# Designing a minibinder against a Planctomycetota acyl-CoA thioesterase

The target is an acyl-CoA thioesterase from Planctomycetota, possibly one domain of it.

Target sequence: MTTTFITRRRVEFCETDLAGIVHFANFYRYMEQAEHEWFRSLGLKIHGTLPDGTVFGWPRVAASCSFRSPARYDDEIEVRVTVLRLTPRSLTTSYDFLLDKTVLATGEMKTAYCLIPIGGHLRSTDIPNEYAERLGEGTVQ

Starting binder: GDFDYDFKIVLFPDDGEIDFKSAKRNLLKSAREIARKNGISLEEVLRIIEVIFSFWASFMKNS

A model of the two together, with the target as the first chain:
Amino acid sequence: MTTTFITRRRVEFCETDLAGIVHFANFYRYMEQAEHEWFRSLGLKIHGTLPDGTVFGWPRVAASCSFRSPARYDDEIEVRVTVLRLTPRSLTTSYDFLLDKTVLATGEMKTAYCLIPIGGHLRSTDIPNEYAERLGEGTVQ
Amino acid sequence: GDFDYDFKIVLFPDDGEIDFKSAKRNLLKSAREIARKNGISLEEVLRIIEVIFSFWASFMKNS
Repeated sequence: MTTTFITRRRVEFCETDLAGIVHFANFYRYMEQAEHEWFRSLGLKIHGTLPDGTVFGWPRVAASCSFRSPARYDDEIEVRVTVLRLTPRSLTTSYDFLLDKTVLATGEMKTAYCLIPIGGHLRSTDIPNEYAERLGEGTVQ
Repeated sequence: GDFDYDFKIVLFPDDGEIDFKSAKRNLLKSAREIARKNGISLEEVLRIIEVIFSFWASFMKNS
């Protein structure tokens, strides 16, 4: 598996506790931000409306994170996104959070392509070909 | 090192209808057990659950 996308973020004060350590919950926000940046780099929307008025999105269906070392105010964290698996209906990605040579945390998120039809219920469905092709580029080697 | 915590959440299957309100409710009911099992404070587990489900709430309301 090779890194599909790399981004960076600087820890802001509002993301930390009184000891200056990033709240664990913010790592899930960082994963979301990295995913959105990655989709934008591929020219893909995370959320939108289809021509028939149906809303689509990529909500989370599973998430995990292992926290190994604290992140602190003003750290510049490198976030490495790797595609672990792309099925017909879901995307599983991993997120390595690094400060210099130290892995601070490793996260995993599974998202699914979901629809909300007008007057209908939210459900998952097959990933459109455009998405599958572009998201799969990082796994083709 | 000295800072080893794991947190894993499985919300629902990626096929068919999705009931995010039931999924969130079930996780909140289990939050103390999740905290104990993962070695993370209850407060932090509750924050993680809110972050995970904040997108769902916005997604559902904009439909």

Nothing here is measured experimentally: structures and binding effects alike are computational predictions.

## Round 1: Y to F at position 5, D to G at 6, F to H at 59

Modeling suggests that these mutations cost the binder affinity. F5 keeps the tyrosine's contacts, but G6 gives up a hydrogen bond to target S66 and a salt bridge to R68. In the binder's second helix, F59 lies across a largely hydrophobic patch including target V55, P59, I116 and L122, where the more polar histidine reaches only I116. Either loss could matter, and the starting design remains the current lead.

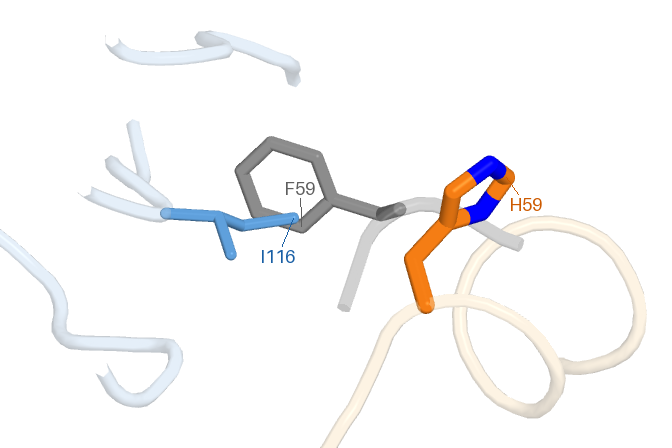
F to H at position 59 near target I116, with the old side chain gray, the new one orange and target residues blue. Each close-up shows one of several predicted models, with close polar atoms joined by dashes; the text counts only contacts that most of the models share.

## Round 2: D to E at position 4

Compared with the current lead, this mutation produces equivalent predicted binding. The longer loop side chain still touches target R68 but loses the salt bridge, so that pairing seems dispensable. D4 stays.

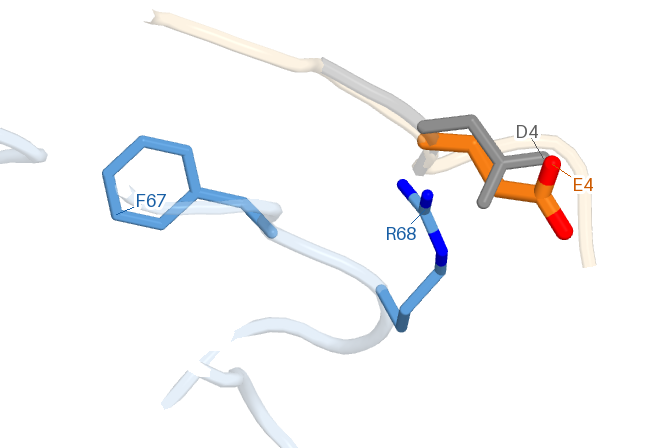
D to E at position 4, with target F67 and R68.

## Round 3: D to Y at position 2, Y to W at 5, I to Y at 9

With these mutations in place, the modeled binder plausibly binds about the same. Y2 finds a new contact with target F24, while W5 loses the side-chain contacts with F24 and F67, perhaps an even trade. Binder positions 5 and 9 keep their backbone hydrogen bonds to target F67 and A63, pairing strand with strand. None is kept.

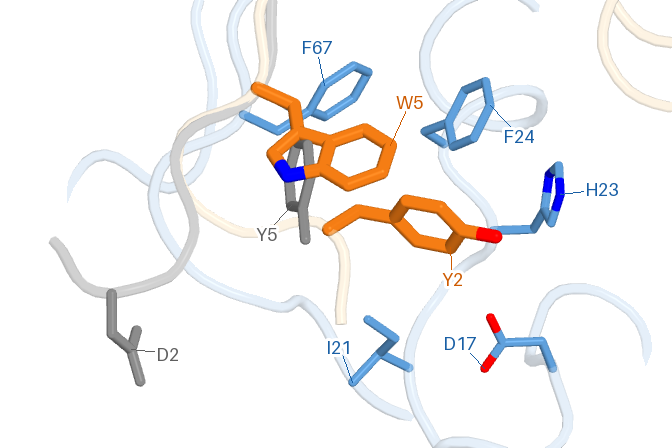
Y to W at position 5 and D to Y at 2, with target residues including F24 and F67.

## Round 4: I to Y at position 40

This mutation makes predicted binding weaker. I40, in a binder loop, rests against target F24. The tyrosine version cannot be placed reliably, so crowding by the larger ring is only a guess. I40 stays.

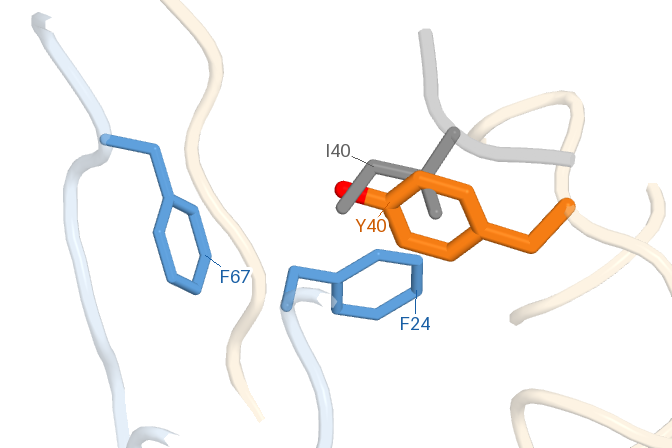
I to Y at position 40, with target F24 and F67.

## Round 5: Y to K at position 5, I to Y at 18

Modeling suggests that the binder gains affinity from this pair. K5 preserves the contacts with target F24 and F67, presumably through its aliphatic stem. In the loop after the binder's strand, I18 touches only target L122, whereas Y18 spreads over V61, C114, L122 and S124. That wider coverage may outweigh the loss of its backbone hydrogen bond to L122 and of salt bridges from binder D4 and D14, though neither mutation is isolated here. Both enter the current lead.

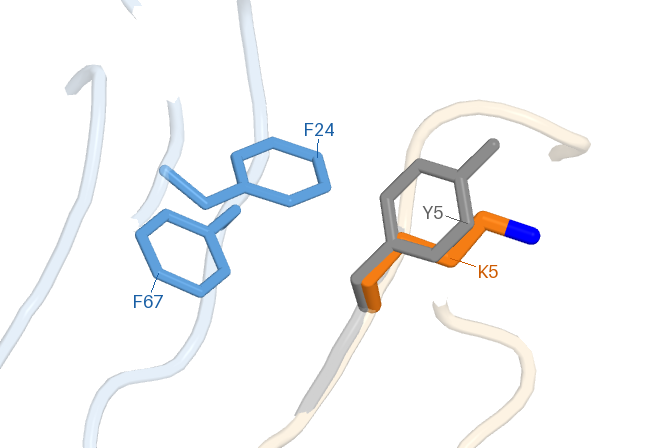
Y to K at position 5, with target F24 and F67.

## Round 6: F to Y at position 3, L to H at 11, F to T at 59

Against the current lead, these mutations produce looser predicted binding. Y3 keeps target R68, S69 and P70 but leaves F24 and F67. H11 loses the leucine's backbone hydrogen bond and close fit with target V61, and the small T59 merely grazes V55. With hydrophobic contact thinning at every site, no single mutation can be blamed. All are dropped.

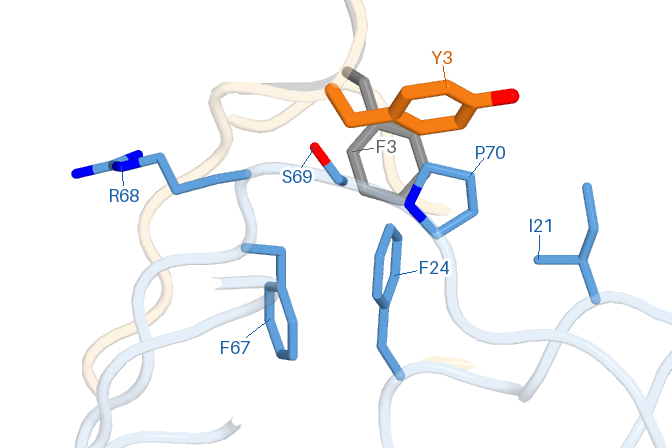
F to Y at position 3, with target F24, F67 and R68 to P70.

## Round 7: F to N at position 7, F to D at 12, F to V at 59

With this set, the modeled binder plausibly binds far worse. In the current lead, F7 pairs its backbone with target C65, F12 sits against V61, and F59 covers the patch around I116. The mutant has no dependable pose to inspect, but replacing all these rings with small or polar groups probably removes too much hydrophobic surface. The set is discarded.

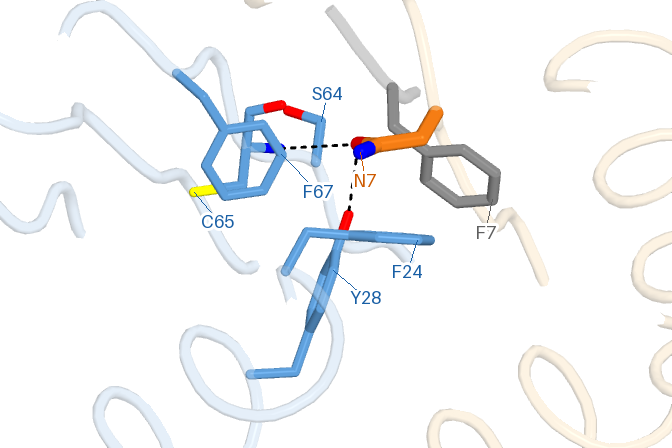
F to N at position 7, with target residues including Y28, C65 and F67.

## Round 8: F to M at position 12, M to F at 60

These mutations make predicted binding weaker. M12 only brushes target V61 and loses the backbone hydrogen bond there, while helix position 60 shifts from target I116 to L122. New salt bridges, from binder D14 to K110 and D15 to R89, apparently do not compensate. Neither mutation is kept.

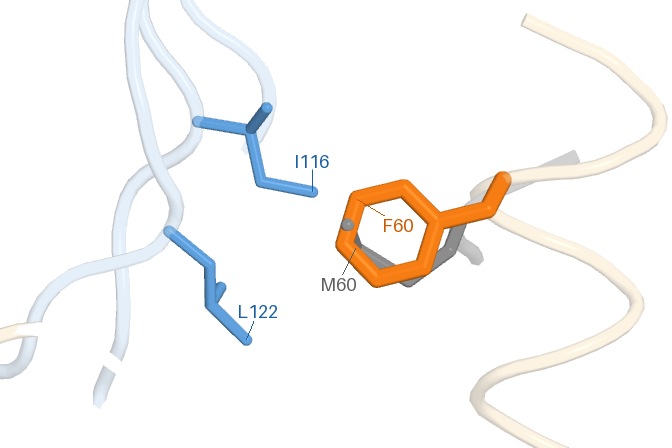
M to F at position 60, with target I116 and L122.

## Round 9: F to L at position 59

Modeling suggests that the binder retains its affinity with leucine here. L59 holds target H47, G57 and I116 while releasing V55, F56 and L122. A sizable hydrophobic side chain therefore seems sufficient, even without a ring. F59 stays.

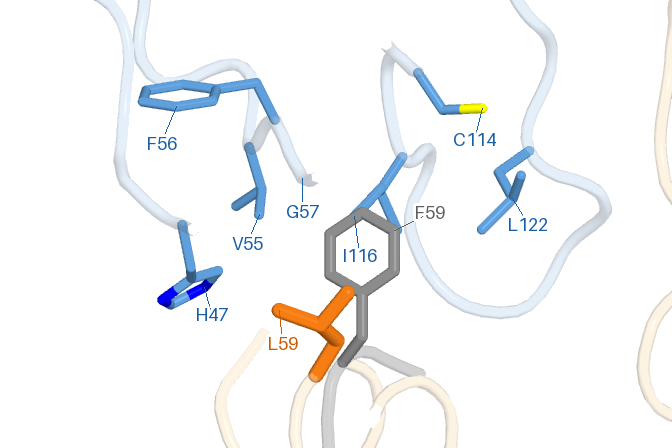
F to L at position 59, with target residues including H47, G57, I116 and L122.

## Round 10: K to L at position 5

Relative to the current lead, this mutation produces looser predicted binding. Leucine touches the same target rings, F24 and F67, and keeps the backbone pairing, so the contacts do not explain the drop. K5 stays.

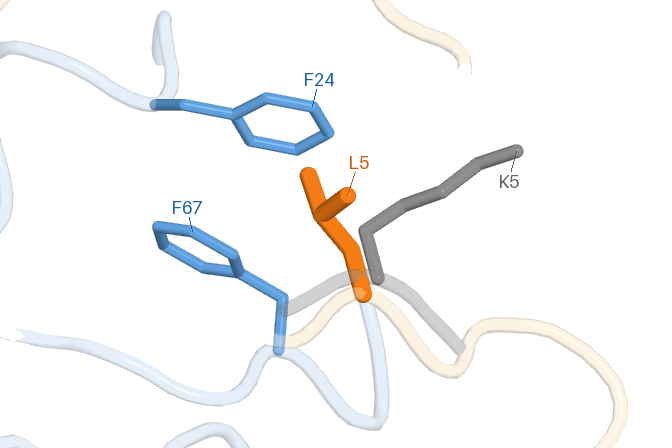
K to L at position 5, with target F24 and F67.

## Round 11: F to Y at position 3, F to E at 55, S to W at 58

With these mutations, the modeled binder plausibly binds better. This time Y3 keeps all the phenylalanine's contacts. In the second helix, E55 trades contacts with target I46, H47 and P59 for a salt bridge to R60, and W58 reaches H47, where serine had no steady partner. The helix may benefit from pairing a charge while still covering H47, but the credit cannot be divided. All join the current lead.

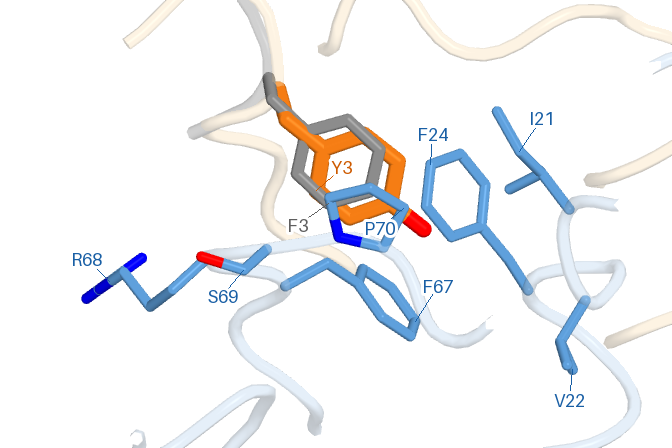
F to Y at position 3, with target residues including F24, F67 and P70.

## Round 12: Y to M at position 18

This mutation makes predicted binding much weaker. Methionine still touches target V61, C114 and L122, but loses A112, S124 and the backbone hydrogen bond to L122 present in the current lead. Nearby binder G16 also loses its hydrogen bonds to S124. The rigid ring may both fill this site and steady the loop. Y18 stays.

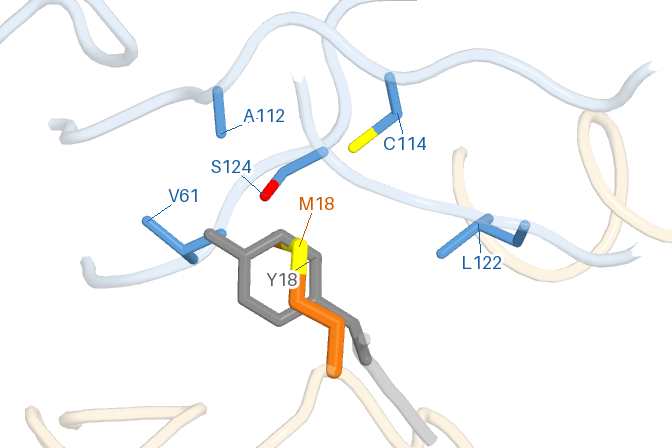
Y to M at position 18, with target V61, A112, C114, L122 and S124.

## Round 13: Y to E at position 18

Modeling suggests that the binder loses a great deal of affinity with glutamate here. E18 makes no lasting target contact, and binder G16 again lets go of S124. A carboxylate is probably ill suited to this mostly nonpolar site. The tyrosine is retained.

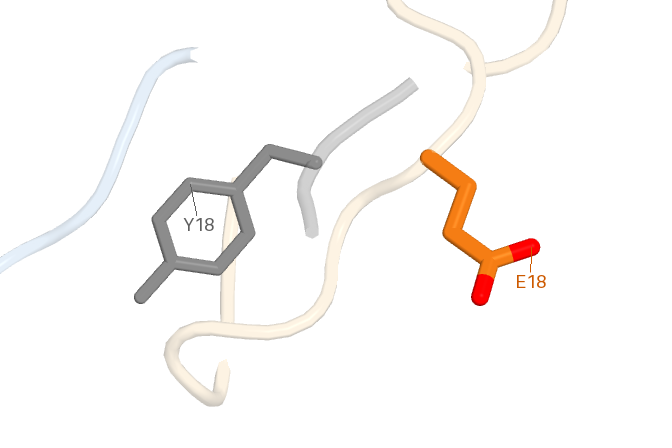
Y to E at position 18, with no target residue near enough to draw.

## Round 14: F to M at position 7

Compared with the current lead, this mutation produces tighter predicted binding. M7 keeps the strand pairing with target C65, drops a backbone hydrogen bond to Y28, and gains contact with F24 and F67. The flexible chain may settle against those rings more easily. Contacts also shift elsewhere, with binder D15 gaining a salt bridge to K110 and Y18 losing its backbone bond to L122, so the benefit need not be local. M7 enters the current lead.

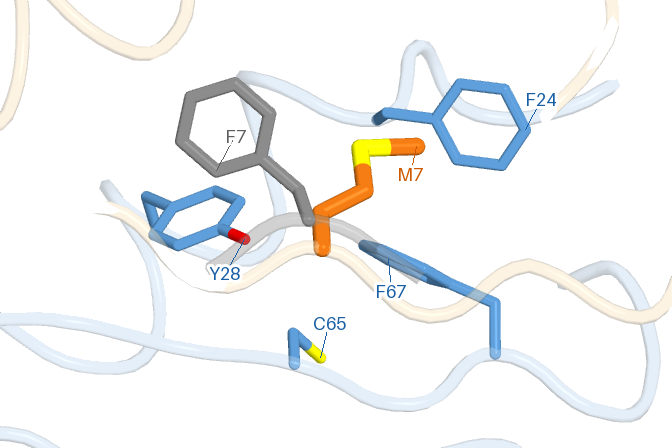
F to M at position 7, with target F24, Y28, C65 and F67.

## Round 15: G to I at position 16

With isoleucine here, the modeled binder plausibly binds far worse. G16 hydrogen bonds through its backbone to target S124, whereas I16 has no stable contact. The loop may need a conformation that glycine adopts more easily than other residues. G16 stays.

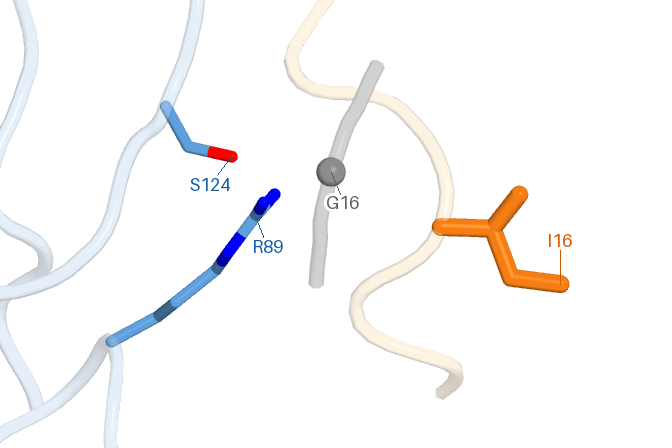
G to I at position 16, with target R89 and S124.

## Round 16: I to V at position 52, W to F at 56

These helix mutations make predicted binding much weaker. V52 still meets target Y28 and A63, but exchanges side-chain contact with R60 for a backbone hydrogen bond. F56 swaps target C114 for V61 and, lacking the indole NH, loses the hydrogen bond to the R60 backbone. That bond is a likely factor, though both side chains shrink together. Both mutations are dropped.

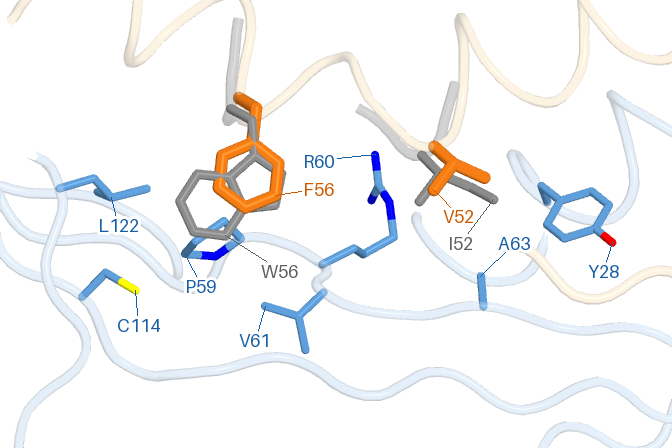
W to F at position 56 and I to V at 52, with target residues including Y28, R60 and C114.

## Round 17: K to H at position 5, G to S at 16, R to I at 47

Modeling suggests that the binder loses affinity with this set. H5 reproduces the lysine's contacts, and I47, in the second helix, sits closer against target A25. However, S16 loses the hydrogen bond to S124, and binder M7 leaves F24 and F67. The result fits a preference for glycine at 16 without isolating it. None is kept.

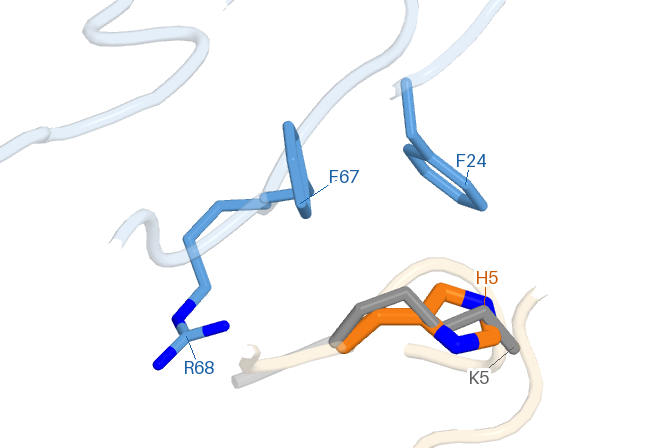
K to H at position 5, with target F24, F67 and R68.

## Round 18: F to A at position 12, A to V at 57

Against the current lead, this pair produces equivalent predicted binding. A12 keeps both the backbone hydrogen bond and the contact with target V61, and helix position 57 has no steady target partner either way. The backbone at 12 thus seems to matter more than the ring. The current lead is unchanged.

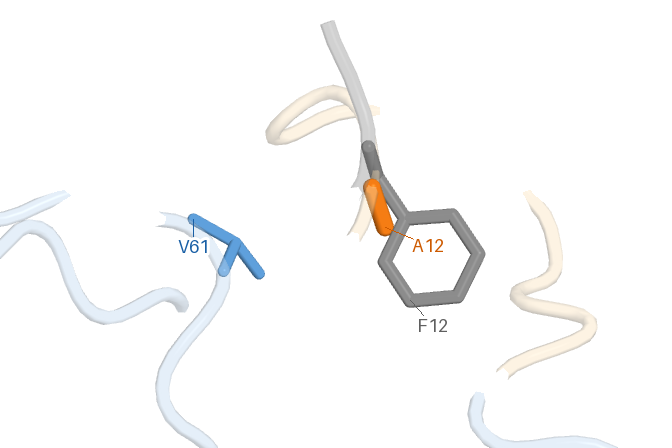
F to A at position 12, with target V61.

## The final design and what the target wants

The best design comes from round 14 and carries the mutations Y3, K5, M7, Y18, E55 and W58. It is predicted to bind far better than the start, with a confidently modeled interface.

Final binder: GDYDKDMKIVLFPDDGEYDFKSAKRNLLKSAREIARKNGISLEEVLRIIEVIFSEWAWFMKNS

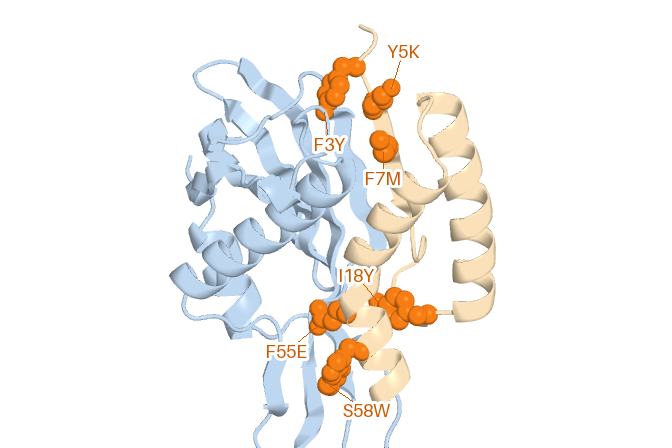
The final complex, with the target pale blue, the binder pale orange and the mutated side chains as orange spheres.

The predictions favor a binder that lays its strand and following loop along target V61 to F67, with backbone hydrogen bonds from positions 5, 7, 9, 11 and 12. Beside that strand, target F24 and F67 are covered by an aromatic residue at binder position 3, lysine rather than leucine at 5, and methionine rather than phenylalanine at 7. The following loop does best with glycine at 16, next to target S124, and tyrosine at 18, over V61 and C114.

On the second helix, the models favor I52 against target Y28 and A63, W56 bonded to the R60 backbone, and a sizable hydrophobe at 59 against I116. E55 and W58 belong to a favorable combination, although the E55 salt bridge is absent from the final model.

The predictions argue against replacing G16 or Y18, putting tyrosine at 40, or shrinking 52 and 56 together. Small or polar residues at 59 also look unfavorable, though they appear only alongside other mutations. Salt bridges come and go, and seem a poor substitute for backbone pairing and well-fitted hydrophobic contact.